# Designing a minibinder for an Erwinia tail fiber assembly protein

The target is a tail fiber assembly protein from Erwinia, or possibly one domain of it.

Target sequence: MSYLYSMKTRGFYPAGEEEQQPYSDAGTLPDDLQAISDEDYTAFFNPPDGYYGVFDETGPHLEKVPEPDHTDENLQTAQDEYDSASEHITALQQRMDDDDYDDTNTEESVKALKATWTTYRKALRAYISSADGTKSLPAAPDA

The site combines an aromatic surface, built from strands and helices, with a proline-rich loop leading into an acidic helix. The binder is an 83-residue miniprotein.

Starting sequence: LEEFLEELREAVRELFREILEEIRENPRKFGTFPVRPGDPPIDDGDPDAQLAFAIRRYFRSPNPYVIRYIRFRLRRLFRRFFR

Every structure here, and every gain, loss or lack of change, is computed rather than measured. Each mutant is made from the running best and compared with it. Residues belong to the binder unless identified as the target's.

## Mutant 1

Problem: What does F30Y/R68M/R75H do to the starting design?

Solution: It is expected to enhance affinity and becomes the running best. In helix 3, R68 rests against target H70, while M68 reaches both target P68 and H70, plausibly because a flexible, nonpolar chain suits these rings. Loop residue 30 still only grazes target Y52, and helix residue 75 still has no steady partner. Elsewhere, P37, R57 and P64 gain contacts with target Y41, F45 and P68, respectively. No single edit can take the credit.

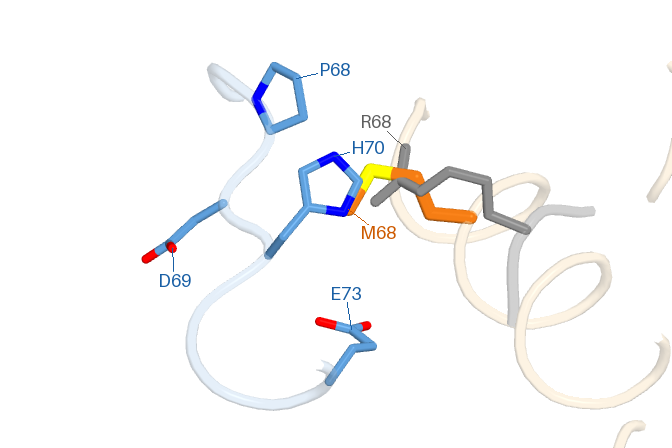
R68M beside target P68 and H70, with the old side chain gray, the new one orange and target residues blue. The close-ups each come from a single predicted structure, whose polar contacts are dashed; the text goes by what most predictions agree on, which may be fewer bonds.

## Mutant 2

Problem: How does F33I/Y65E/M68Y fare?

Solution: Predicted affinity is about the same, so the running best stands. In helix 3, E65 gives up tyrosine's contact with target P66 and hydrogen-bonds to target H70 instead of the target D69 backbone. Y68 lies against target H70 and E73, and loop residue 33 has no steady contact either way. The contacts just gained by P37, R57 and P64 disappear, perhaps offsetting any benefit.

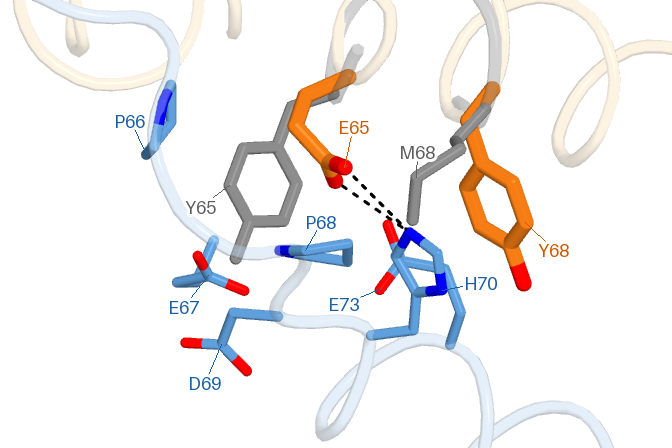
Y65E/M68Y near target P68, D69, H70 and E73.

## Mutant 3

Problem: What happens with P34E/P37V?

Solution: Affinity is expected to fall sharply, and the binder cannot be placed reliably. Both loop prolines had rested on aromatic rings: P34 on target F12 and F44, and P37 among target Y3, F12, Y13, P14 and Y41. Proline stacks well on such rings and stiffens a loop, so both fit and shape may suffer.

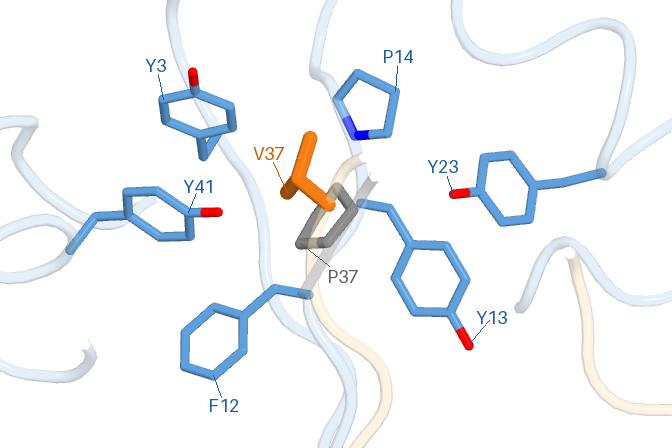
P37V among target Y3, F12, Y13, P14 and Y41.

## Mutant 4

Problem: What about P34A/P37I/R76F?

Solution: It is expected to reduce affinity greatly, with no dependable binding geometry. Nonpolar character alone may not replace the prolines, although the edit in helix 3 also removes the salt bridge from R76 to target D80.

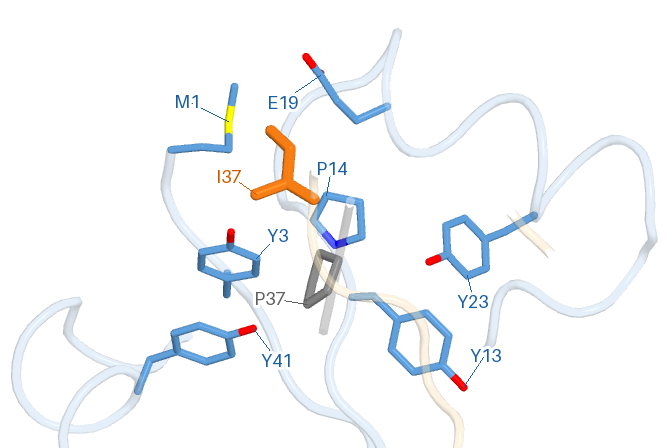
P37I near target Y3, Y13, P14 and Y41.

## Mutant 5

Problem: Where does R28M/P34M/R57W lead?

Solution: A large reduction in affinity is expected, and the placement is uncertain. Methionine cannot reproduce the salt bridges from loop residue R28 to target D56 and E63. P34 is also replaced, as is R57, which leaned on target F45 from helix 2, so several causes are possible.

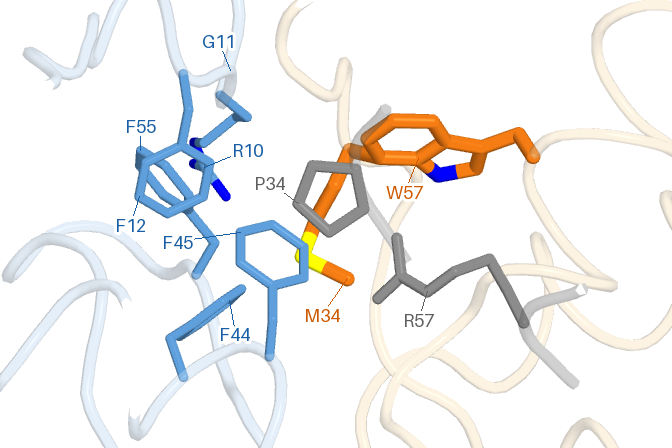
P34M/R57W beside target F12, F44 and F45.

## Mutant 6

Problem: What would you predict for P37Y/R83K?

Solution: The pair is expected to reduce affinity severely, yielding no convincing complex. Terminal R83 had no steady partner in the running best, so suspicion falls on position 37, where tyrosine may be too large for proline's aromatic niche.

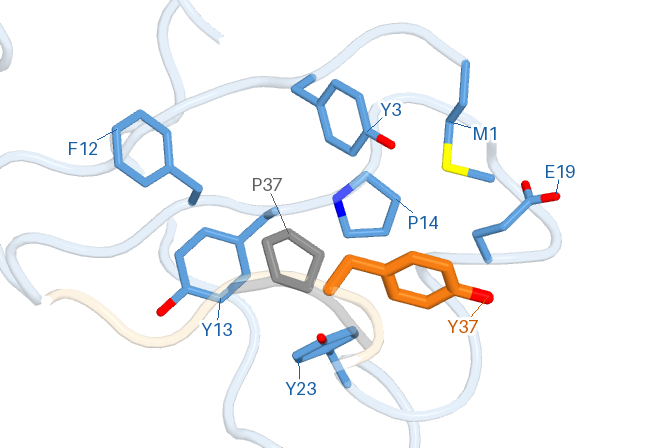
P37Y among target Y3, F12, Y13 and P14.

## Mutant 7

Problem: How does V35A/R36E/F72R compare?

Solution: Expected affinity drops steeply, and no reliable arrangement emerges. In the loop, V35 only brushed target F12, while R36 lay on target F45. F72 in helix 3 covered target E73 and Q76. Losing the flat surfaces of arginine and phenylalanine could weaken both regions.

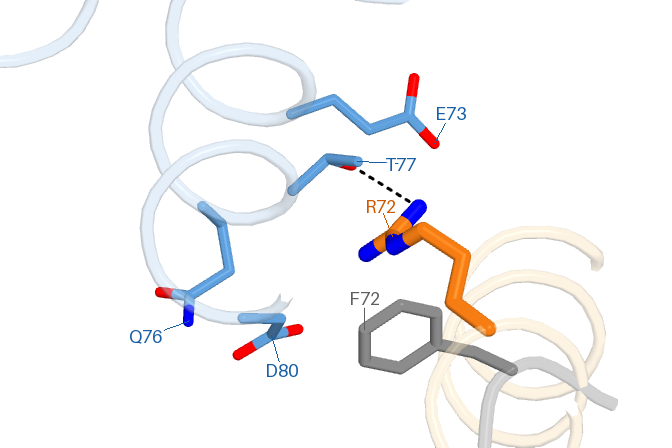
F72R beside target E73, Q76, T77 and D80.

## Mutant 8

Problem: What follows from P37F/M68I/F72L?

Solution: These edits are expected to reduce affinity greatly, leaving the binding mode unresolved. Another large ring replaces P37, while branched side chains may fit poorly where M68 met target P68 and H70 and where F72 met target E73 and Q76.

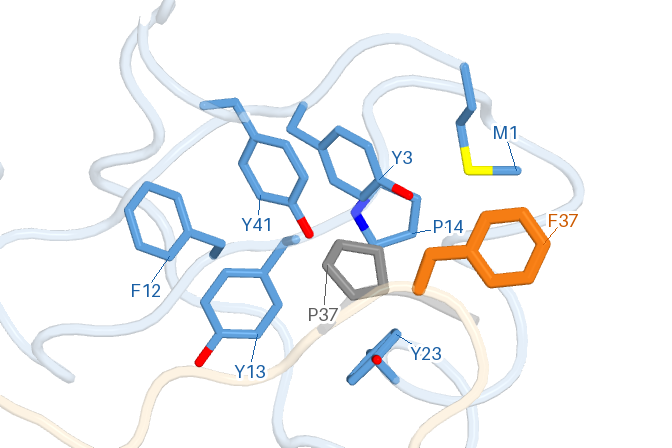
P37F among target Y3, F12, Y13 and Y41.

## Mutant 9

Problem: What is the effect of P27V/Y30W/N63D?

Solution: Affinity is expected to be much lower, and the binder's position is uncertain. These loop residues made modest contacts: P27 skimmed target V54, Y30 skimmed target Y52, and N63 rested on that same tyrosine. The contacts alone do not explain so large a loss.

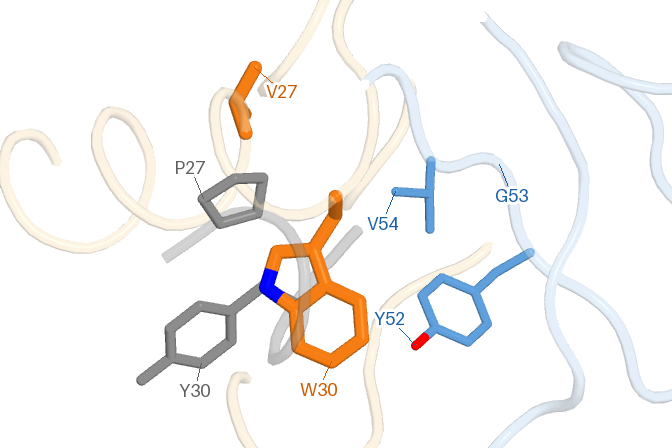
P27V/Y30W, overlaid on the earlier design's pose, near target Y52, G53 and V54.

## Mutant 10

Problem: What does Y65E/M68Y do?

Solution: This pair is expected to enhance affinity and is carried forward. E65 keeps contact with target P68 and hydrogen-bonds to target H70, a suitable partner for a carboxylate. Y68 spreads its ring over target H70 and E73. P62 gains contact with target P47 and R76 a hydrogen bond to target Q76, though P64 loses target P68. Mutant 2 differs only by F33I, which suggests that edit was unhelpful there.

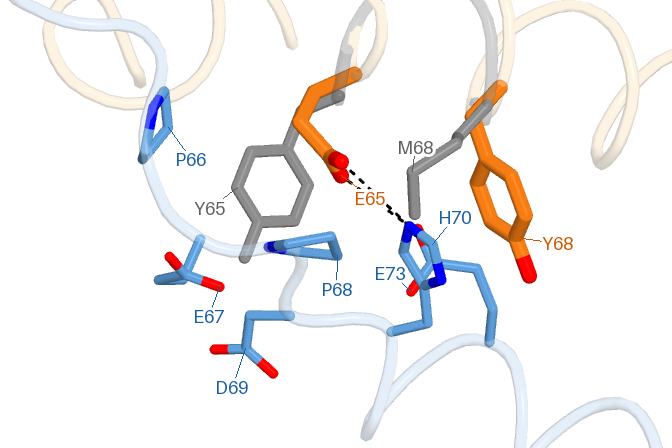
Y65E/M68Y beside target P68, H70 and E73.

## Mutant 11

Problem: How does the design respond to R36D/P62V?

Solution: A large reduction in affinity is expected. D36 loses arginine's contact with target F45, and loop residue V62 keeps target Y52 but loses target P47. A short, charged aspartate probably covers an aromatic face poorly, though either edit could matter.

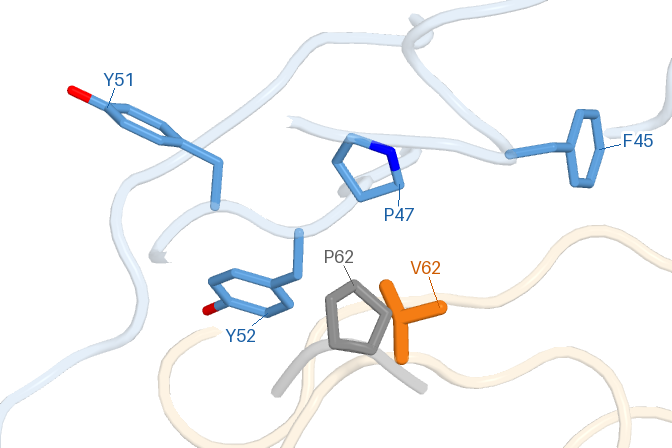
P62V near target P47 and Y52.

## Mutant 12

Problem: What should we expect from R28I/Y30N/T32E?

Solution: It is expected to reduce affinity drastically, with no trustworthy placement. R28 formed salt bridges with target D56, E57 and E63, while Y30 made only a glancing contact. T32 lay along a target strand, hydrogen-bonding to the backbone of target G53 and F55 and touching target V54 and F55. Removing a positive charge and adding a negative one probably suits this acidic neighborhood badly.

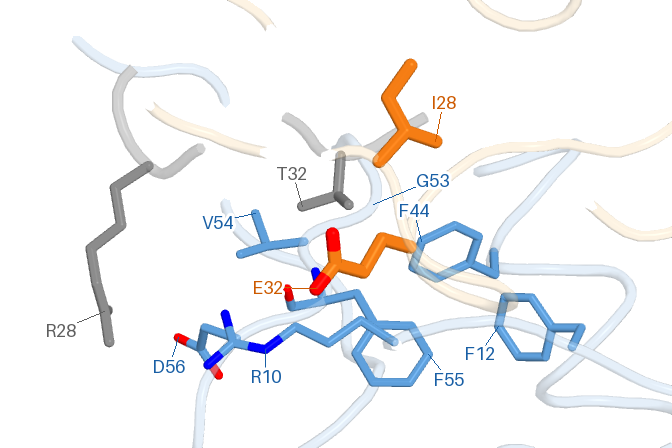
R28I/T32E, overlaid on the earlier design's pose, near target G53, V54, F55 and D56.

## Mutant 13

Problem: How does R36H/R79F turn out?

Solution: It is expected to reduce affinity. H36 retains target F45 and adds a hydrogen bond to target Y41. In helix 3, F79 touches target D80 and S84 but lacks arginine's salt bridge to target E81. That lost charge pair may outweigh the new contacts, but the edits are not separated.

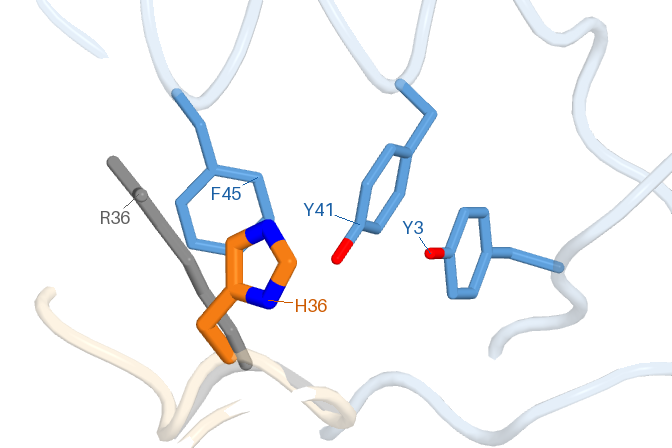
R36H beside target Y3, Y41 and F45.

## Mutant 14

Problem: What comes of P34L/E65V/F72L?

Solution: Predicted affinity falls a long way, and the complex is poorly defined. Valine cannot make the side-chain hydrogen bond from E65 to target H70, and leucine may imitate neither ring at positions 34 and 72.

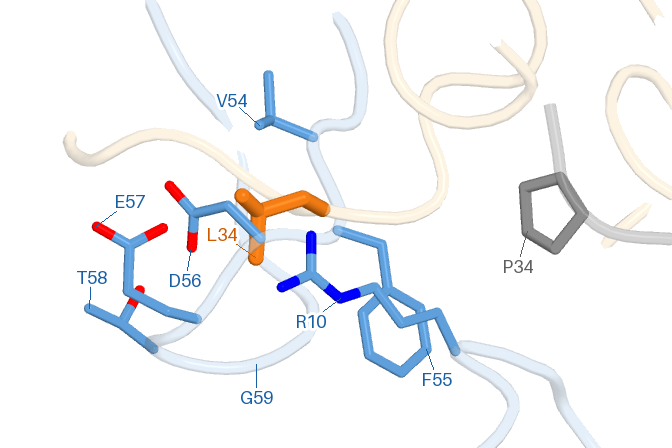
P34L, overlaid on the earlier design's pose, near target R10, V54, F55 and D56.

## Mutant 15

Problem: And P27I/E65R?

Solution: The pair is expected to reduce affinity sharply, with no settled binding mode. Charge reversal removes the carboxylate that paired with target H70. P27 only brushed target Y52 and V54, but its rigidity may help position the neighboring R28.

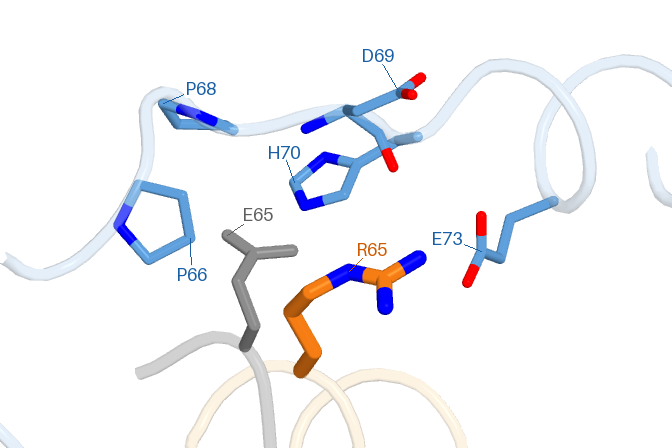
E65R, overlaid on the earlier design's pose, near target P68, D69 and H70.

## Mutant 16

Problem: What does P34I/Y68F bring?

Solution: Much weaker affinity is expected, and the binder has no clear placement. Y68F removes only a hydroxyl from the ring lying on target H70 and E73. P34I seems the likelier cause, since every replacement of that proline has accompanied a large loss.

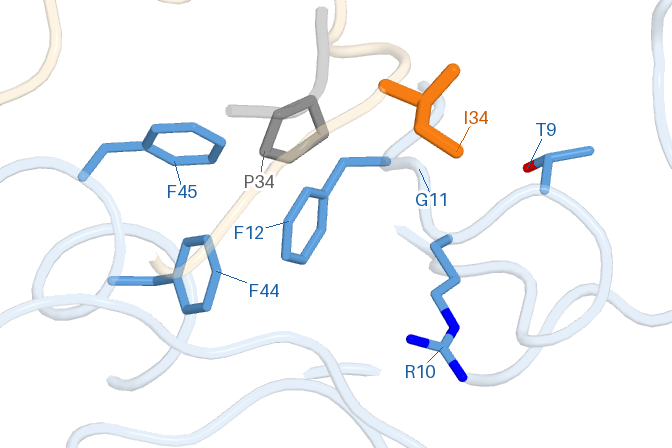
P34I beside target F12, F44 and F45.

## Mutant 17

Problem: How does R36M/N63F perform?

Solution: It is expected to reduce affinity greatly, and its geometry is uncertain. R36 and N63 rested on target F45 and Y52, respectively. Making side chains more hydrophobic apparently does not ensure a fit, even beside aromatic partners.

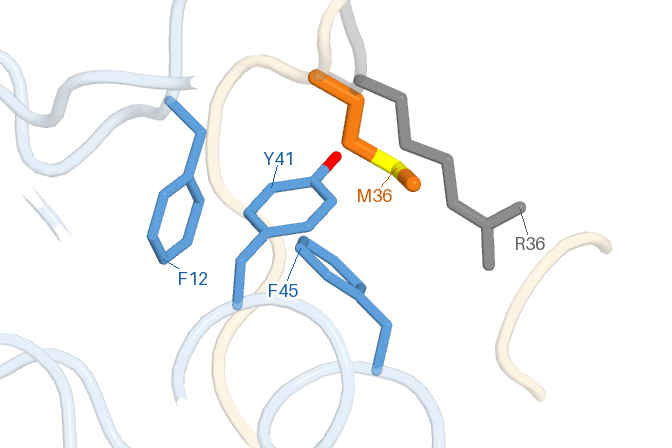
R36M near target F12, Y41 and F45.

## Mutant 18

Problem: What happens with F33I/I67R?

Solution: It is expected to enhance affinity and becomes the running best. Neither position touches the target steadily before or after, yet P27 gains contact with target D56 and E65 a hydrogen bond to the target D69 backbone. This sequence differs from mutant 2 only by I67R in helix 3, pointing to arginine as the helpful edit. Attraction to the acidic target or a shift within the binder might be responsible, but direct contacts do not explain it.

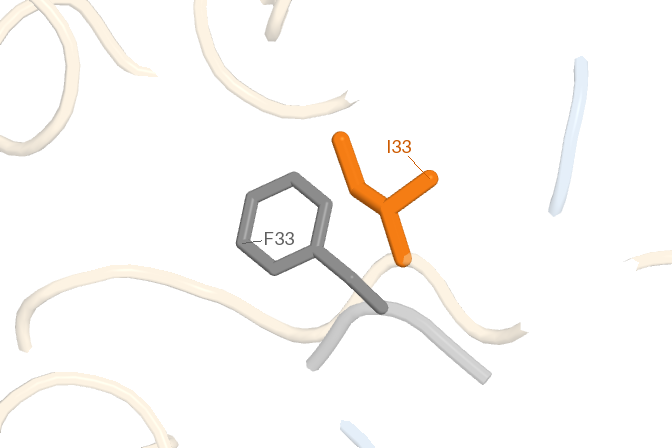
F33I, with no target residue close enough to be drawn.

## Mutant 19

Problem: What would you predict for P27I/F72T?

Solution: A steep reduction in affinity is expected, with no reliable complex. P27 had rested against target D56, and the small threonine probably cannot cover target E73 and Q76 as F72 did. Either edit could contribute.

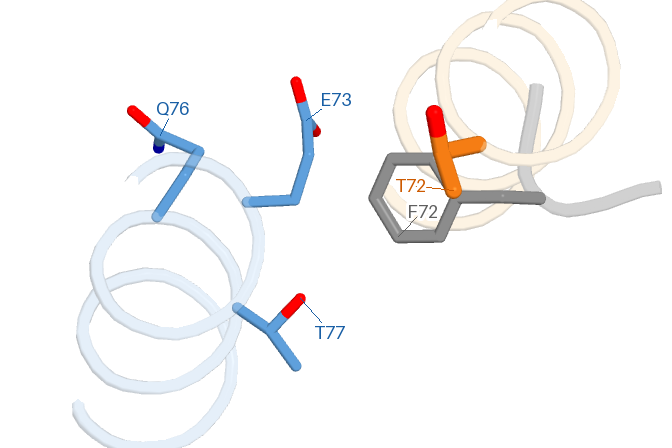
F72T beside target E73, Q76 and T77.

## What this target wants

The overall best is mutant 18, which carries F30Y/F33I/Y65E/I67R/R68Y/R75H. Together these edits are expected to enhance affinity greatly over the start, and the interface is predicted with confidence.

Final sequence: LEEFLEELREAVRELFREILEEIRENPRKYGTIPVRPGDPPIDDGDPDAQLAFAIRRYFRSPNPEVRYYIRFRLHRLFRRFFR

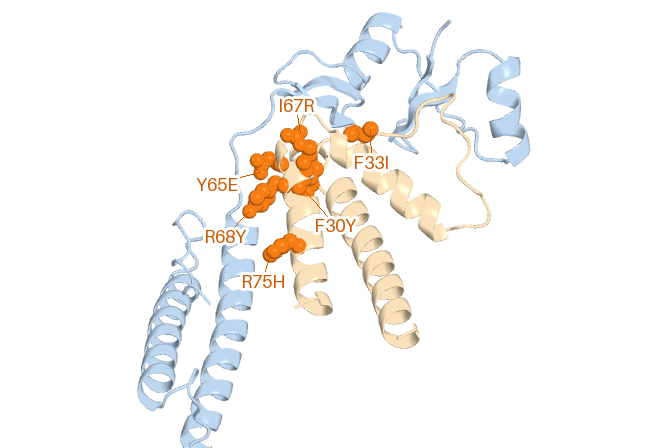
The final complex, with the target pale blue, the binder pale orange and side chains that differ from the start as orange spheres.

On the target's aromatic surface, the predictions favor compact, rigid prolines at binder positions 34 and 37, with R36 lying on target F45. Along the target strand, they favor T32 for hydrogen bonds to the backbone, R28 for the nearby acids, P27 beside it, and P62 and N63 against target Y52.

In helix 3, they favor glutamate at 65 to pair with target H70, aromatic rings at 68 and 72, and arginines at 76 and 79 facing target D80 and E81. Arginine at 67 appears to help indirectly.

They disfavor mutants that replace the interface prolines, remove salt bridges, put acids at 32, 36 or 63, or give up the ring at 72. Because these edits all come in combinations, each position's preference remains an inference, best supported at 34, 37 and 72.